The target is an N-acetyltransferase from Actinomycetota, possibly one domain of a larger protein. The binder, a nanobody, is modelled against a site made of strands, helices and loops. Every structure and binding effect here is computed rather than measured.

Target sequence: MDVKVTDVPGNKRYEARGDGGETAGFAEYRTTTDGLVVFTHTEVDPSYKGQGVGGRLVQGALDDVRAHGMRVLPVCSFVRKWIERHPDYADLVYRVEESRVTD

Starting nanobody: QVQLVESGGGLVQAGGSLRLSCAASGSTFGVQVMGWYRQAPGKQRELVAVIIDRGLPDYADSVEGRSTISSDNAKNTVYLQLSSLKPEDTAVYYCNALKIVRRGRLRFYDYWGQGTQVTVSS

Numbering runs sequentially along each chain, without an antibody scheme. Mutations are always in the binder, and each candidate is compared with the parent, the best design so far.

In CDR3, Phe108 rests against target Pro74, Arg80, Glu84 and Val93, and its backbone hydrogen-bonds to Glu84. How does F108M compare with the parent? It is predicted to bind worse. Methionine keeps the hydrogen bond and reaches target Ile83 but loses Val93, suggesting that a broad ring fills this spot better than a flexible chain.

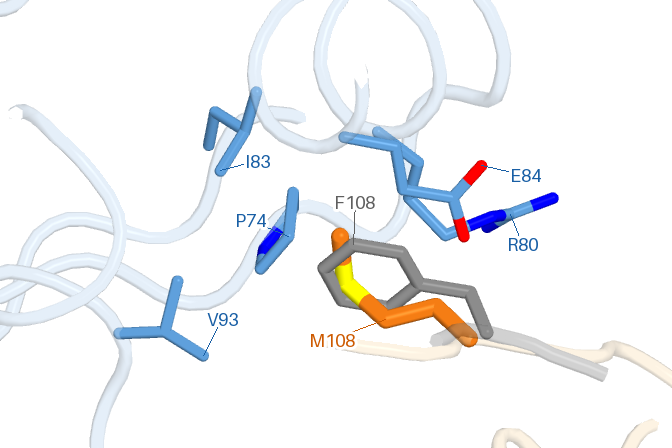
F108M beside target Pro74, Arg80, Ile83, Glu84 and Val93, with the old side chain gray, the new one orange and the target's residues blue. In every panel, a dashed line is a polar contact in that particular model; the description keeps to bonds found in a majority of the models.

Leu106 in CDR3 lies against target Ala90 and Val93. Does L106P impair binding? Yes, in the prediction. Proline touches both residues, but binder Ile100 loses target Arg95, so the rigid ring may distort the loop.

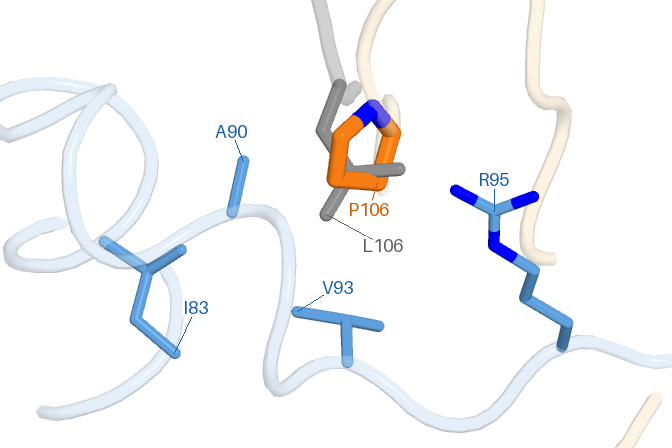
L106P with target Ile83, Ala90, Val93 and Arg95.

In CDR1, Phe29 has no steady contact and Val33 meets target Leu73, while Asp110 in CDR3 forms a salt bridge with target Arg80. Is F29L/V33S/D110V a weaker or stronger partner? Apparently neither, as modelled. Leu29 reaches target Glu97, while Ser33 and Val110 only graze the target. The gain may offset the losses.

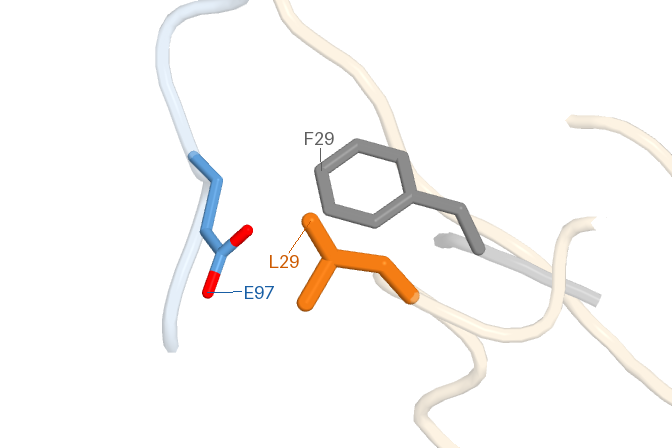
F29L with target Glu97.

In CDR2, Ile52 touches target Leu73, Asp53 hydrogen-bonds to target Tyr94, and Asp58 pairs with target Arg30. Does I52L/D53F/D58E make the binder stickier? No, it is predicted to be about equally sticky. The pose shifts: Leu52 keeps Leu73, Phe53 meets target Val96, and Glu58 loses the salt bridge. New hydrogen bonds from binder Arg102 to the target backbone may compensate.

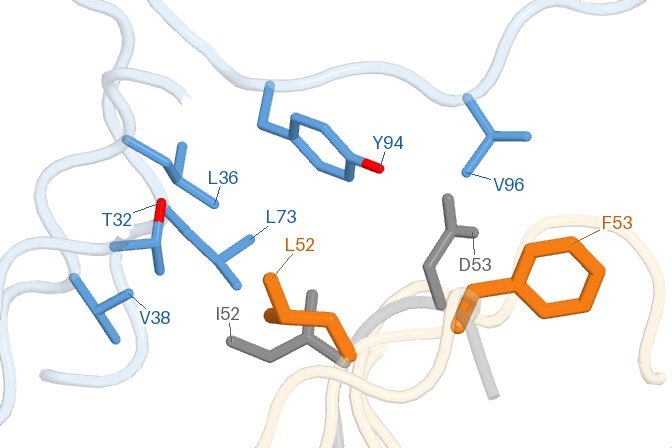
D53F and I52L near target Leu73, Tyr94 and Val96.

Leu98 in CDR3 leans on target Arg80. Does L98S strengthen binding? No, predicted binding weakens. Serine hydrogen-bonds to Arg80, but binder Ile100 loses target Arg95. Nonpolar contact along the arginine seems more valuable here than a polar bond.

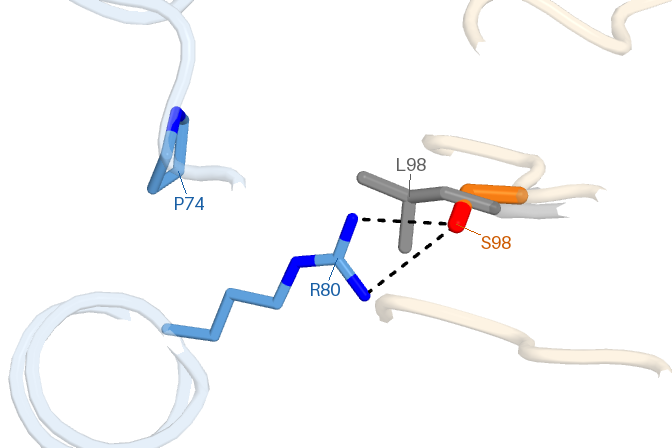
L98S with target Pro74 and Arg80.

Binder Phe29 lacks a steady partner, Arg107 grazes target Glu84, and Phe108 sits between target Pro74 and Val93. How does F29S/R107N/F108L compare with the parent? It is predicted to bind far worse, and no reliable pose emerges. Losing the ring at 108 is a plausible cause, though the mutations cannot be separated.

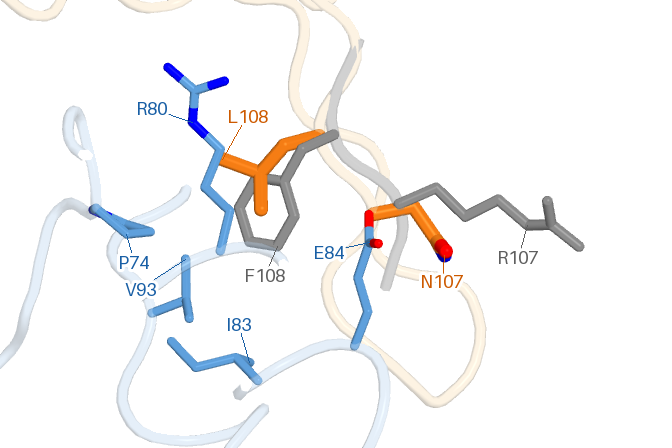
F108L and R107N laid onto the parent's pose, near target Pro74, Arg80, Glu84 and Val93.

Binder Asp53 bonds to target Tyr94, Arg102 in CDR3 brushes target Arg95, and Asp110 pairs with target Arg80. Does D53H/R102W/D110E impair binding? No, predicted binding improves, and this candidate becomes the parent. His53 has no steady contact, Glu110 keeps the salt bridge, and Trp102 spreads over target Ala90, Val93 and Arg95. Replacing a positive charge near Arg95 with a broad ring may help, but its share is not isolated.

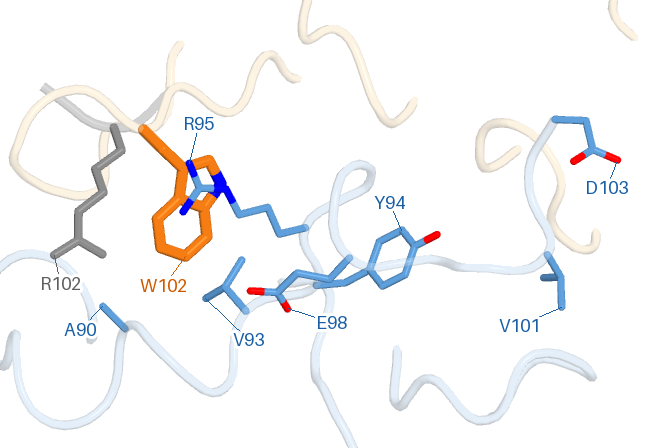
R102W near target Ala90, Val93, Tyr94 and Arg95.

Gln32 in CDR1 skims target Tyr94 and Val96, and binder Glu110 pairs with target Arg80. Is Q32N/E110Y a weaker or stronger partner? Much weaker, the prediction suggests. Asn32 stays peripheral, Tyr110 touches Arg80 without a salt bridge, and binder Phe108 loses its hydrogen bond to target Glu84. Since valine at 110 was tolerated in another combination, tyrosine's bulk may matter as well as the missing charge.

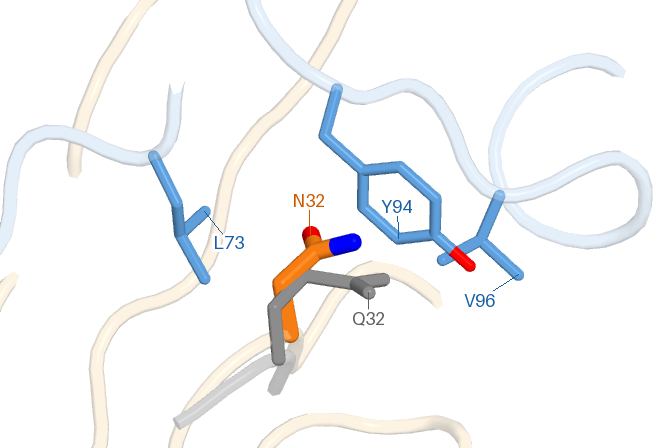
Q32N with target Leu73, Tyr94 and Val96.

Binder Val33 touches target Leu73 and Val75, while Leu98 and Phe108 both meet target Arg80. Does V33Y/L98W/F108M make the binder stickier? No, it is predicted to be far less sticky, with no dependable pose. F108M was already unfavorable alone, and two large new rings may crowd the interface.

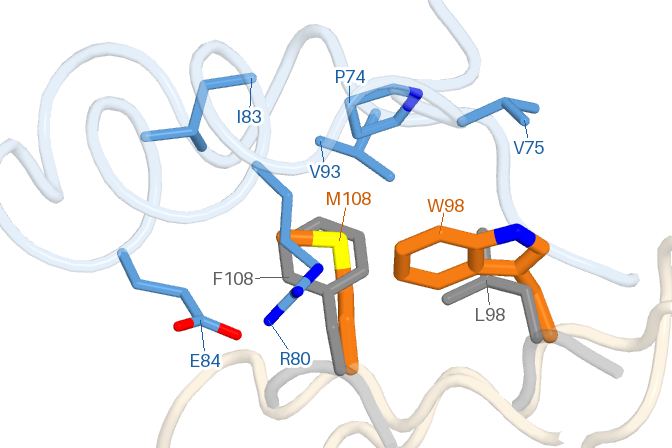
F108M and L98W near target Pro74, Val75, Arg80 and Glu84.

Arg54 in CDR2 grazes target Asp34, and binder Leu106 covers target Ala90 and Val93. Does R54G/L106I strengthen binding? No, predicted binding stays about the same. Gly54 makes a backbone hydrogen bond to target Tyr94, though binder Ile100 loses Val93. Ile106 keeps both partners, as might be expected of a similar hydrophobic side chain.

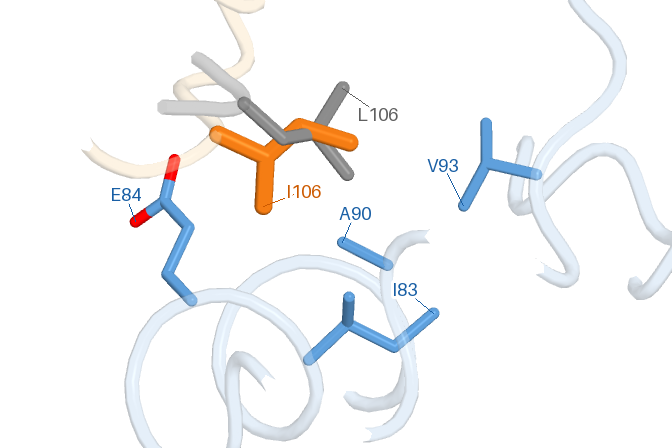
L106I with target Ile83, Glu84, Ala90 and Val93.

Binder Asp58 lies against target Arg30 and forms a salt bridge with it. How does D58T compare with the parent? It is predicted to bind better and is carried forward. Threonine stays against Arg30, and binder Tyr59 gains a backbone hydrogen bond to that residue. A compact, branched side chain apparently suits this strand better than a charge does.

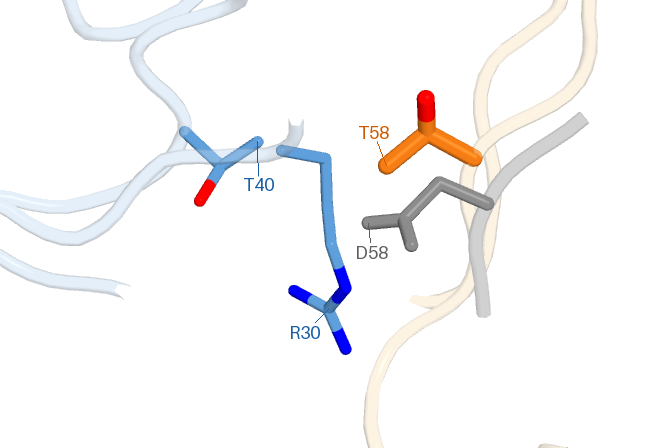
D58T with target Arg30 and Thr40.

In this parent, binder Arg54 has no steady contact. Does R54N impair binding? No, predicted binding is left intact. Asparagine finds no partner either, which probably explains the tolerance, and binder Phe108 picks up target Ile83 without evident benefit.

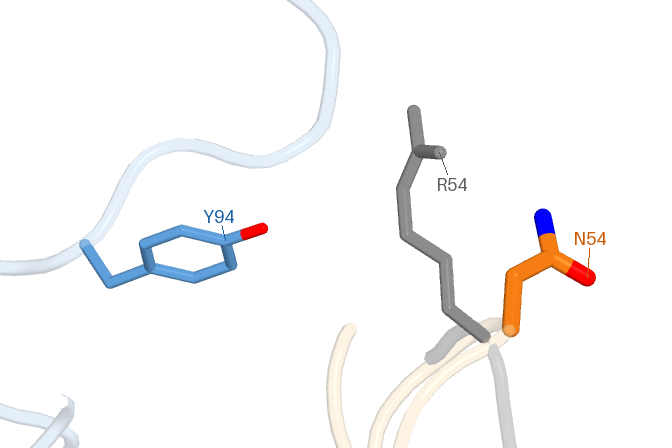
R54N with target Tyr94.

Binder His53 now touches target Val96, and Trp102 covers target Val93 and Arg95. Is H53D/W102R, which restores two starting residues, a weaker or stronger partner? Apparently neither, though the modelled pose is different. Asp53 hydrogen-bonds to target Thr33, and Arg102 to the backbone of target Asp34. These bonds may replace the lost packing, so tryptophan cannot be called essential.

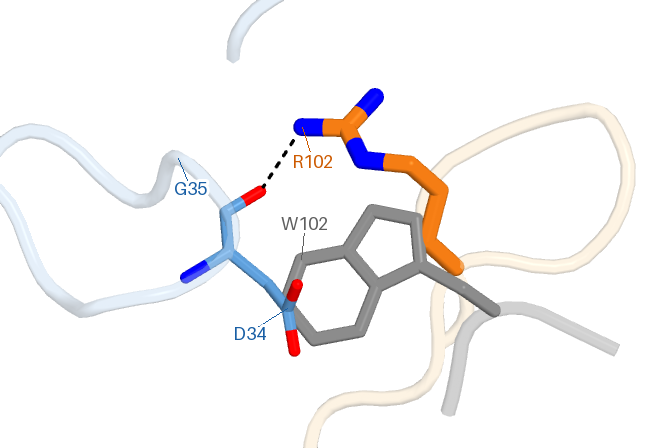
W102R near target Asp34 and Gly35, with the parent laid onto the new pose.

Binder Gln32 touches target Val96, Trp102 covers target Val93 and Arg95, and Arg107 brushes target Glu84. Does Q32E/W102R/R107N make the binder stickier? No, it is predicted to be less sticky. Glu32 and Asn107 make only glancing contact, and binder Tyr59 loses its bond to target Arg30. Arg102 bonds to the Val93 backbone but sits close to Arg95, where repulsion may contribute.

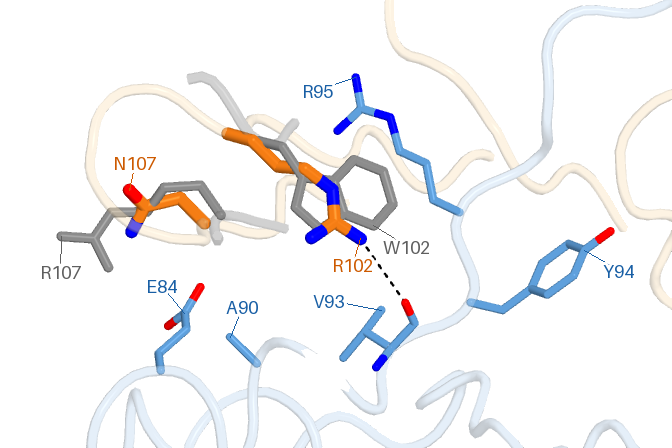
W102R and R107N near target Glu84, Val93 and Arg95.

In CDR2, Leu56 skims target Thr32 and Asp34, and Thr58 rests on target Arg30. Does L56Q/T58V strengthen binding? Yes, predicted binding strengthens, making this the new parent. Gln56 lies against Thr32 and hydrogen-bonds to target Thr33, Val58 adds target Val38, and binder Arg105 bonds to the backbone of target Glu84. Both mutations seem well matched, polar to polar and nonpolar to nonpolar, and either could be responsible.

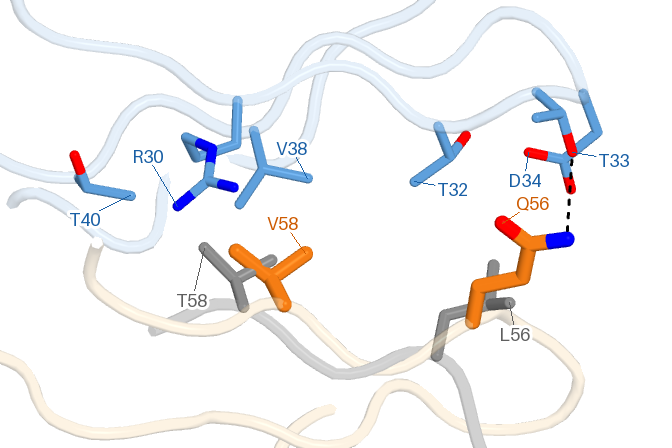
T58V and L56Q near target Arg30, Thr32, Thr33 and Val38.

Val50 in CDR2 has no steady contact, while in CDR3 Arg105 bonds to target Glu84 and Leu106 covers target Ala90 and Val93. How does V50L/R105D/L106G compare with the parent? It is predicted to bind worse. Leu50 reaches target Val75, but Asp105 trades its bond for contact with target Pro87, and Gly106 has no steady partner. Uncovering the hydrophobic patch is a likely cost.

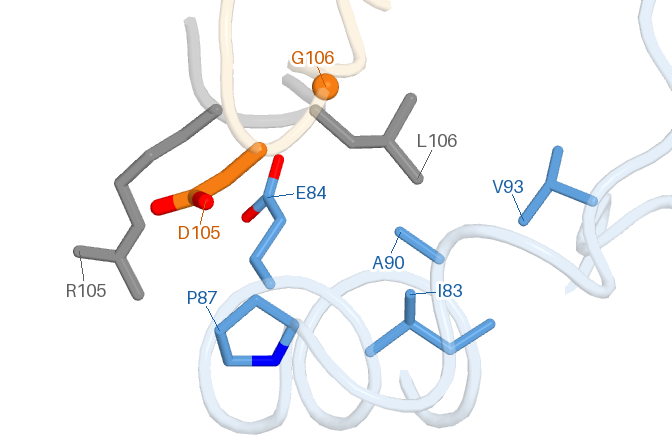
L106G and R105D near target Glu84, Pro87, Ala90 and Val93.

Binder Val33 touches target Leu73, Tyr59 now only grazes target Arg30, and Phe108 holds its place between target Pro74 and Val93. Does V33I/Y59N/F108Y impair binding? Yes, according to the prediction. Ile33 adds target Val75 and Asn59 makes a backbone bond to Arg30, but Tyr108 loses Val93 and the hydrogen bond to target Glu84. The added hydroxyl may fit poorly. Binder Asp61 also loses a salt bridge with target Lys12.

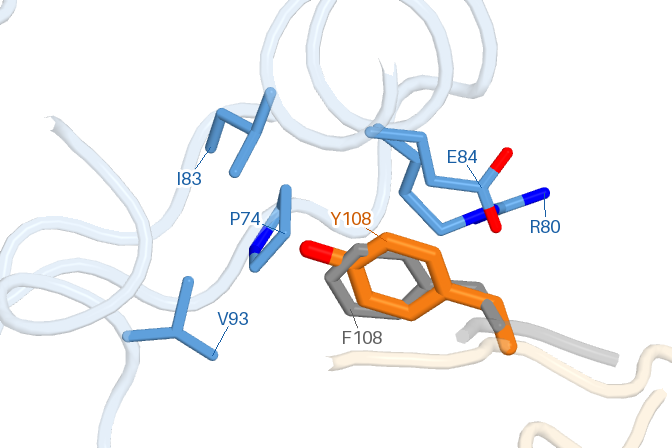
F108Y with target Pro74, Arg80, Ile83, Glu84 and Val93.

Binder Gln32 brushes target Val96, Gln56 bonds to target Thr33, and Leu98 leans on target Arg80. Is Q32L/Q56N/L98D a weaker or stronger partner? Weaker, as modelled. Leu32 settles against Val96 and Asp98 forms a salt bridge with Arg80, but Asn56 loses the Thr33 bond, perhaps for lack of reach. As with serine, a polar residue at 98 may be a poor trade for leucine.

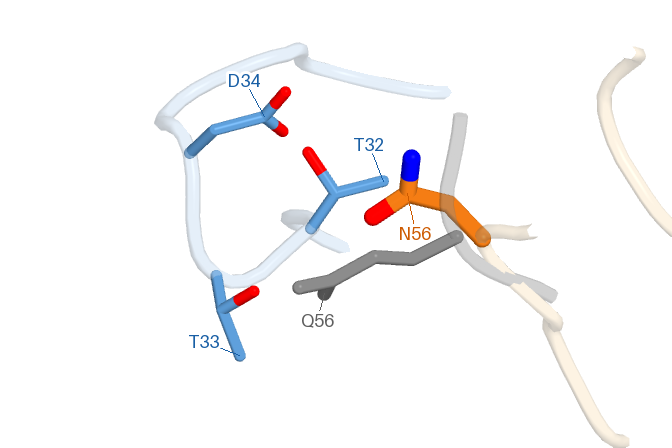
Q56N with target Thr32, Thr33 and Asp34.

Binder Gln32 makes only light contact with target Val96. Does Q32R make the binder stickier? No, predicted binding is about equal. Arginine merely skims target Val96 and Glu98, without a salt bridge, consistent with a position on the rim.

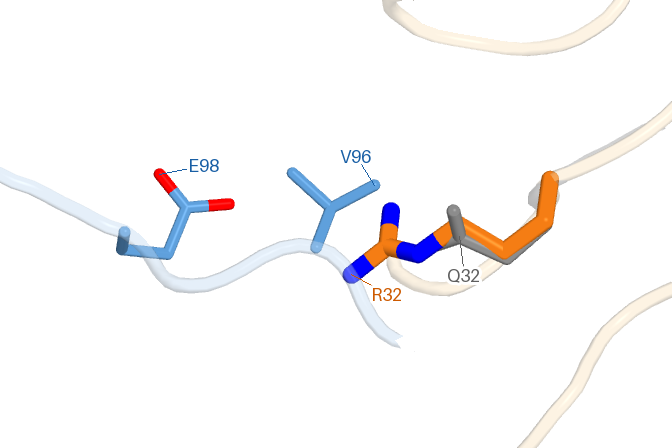
Q32R with target Val96 and Glu98.

The best design carries D53H/L56Q/D58V/R102W/D110E. It is predicted to bind far better than the starting nanobody, and its interface is modelled with confidence.

Final nanobody: QVQLVESGGGLVQAGGSLRLSCAASGSTFGVQVMGWYRQAPGKQRELVAVIIHRGQPVYADSVEGRSTISSDNAKNTVYLQLSSLKPEDTAVYYCNALKIVWRGRLRFYEYWGQGTQVTVSS

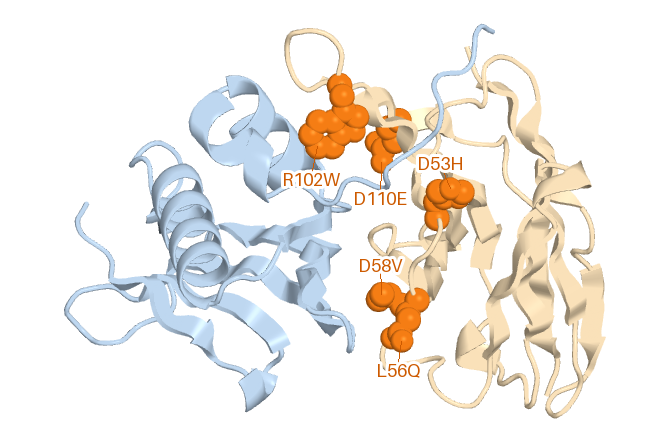
The final complex, with the target pale blue, the binder pale orange and side chains that differ from the start as orange spheres.

In CDR3, the predictions favor phenylalanine at 108, among target Pro74, Arg80, Glu84 and Val93, and leucine or isoleucine at 106, over target Ala90 and Val93. Target Arg80 is best met by leucine at 98 and an acidic residue at 110, although that salt bridge is not always needed. Tryptophan at 102 suits target Arg95, with less certain benefit.

In CDR2, they favor a small, branched, uncharged residue at 58, against target Arg30 and Val38, and glutamine at 56 to reach target Thr33. Binder Val33 and Ile52 cover target Leu73, framework Asp61 pairs with target Lys12 and Arg30, and positions 32 and 54 tolerate some change.

The predictions discourage methionine at 108, proline at 106 and serine at 98, each unfavorable alone. On the less direct evidence of combined mutations, they also discourage leucine or tyrosine at 108, glycine at 106, aspartate at 98 and bulky rings at 33, 98 or 110.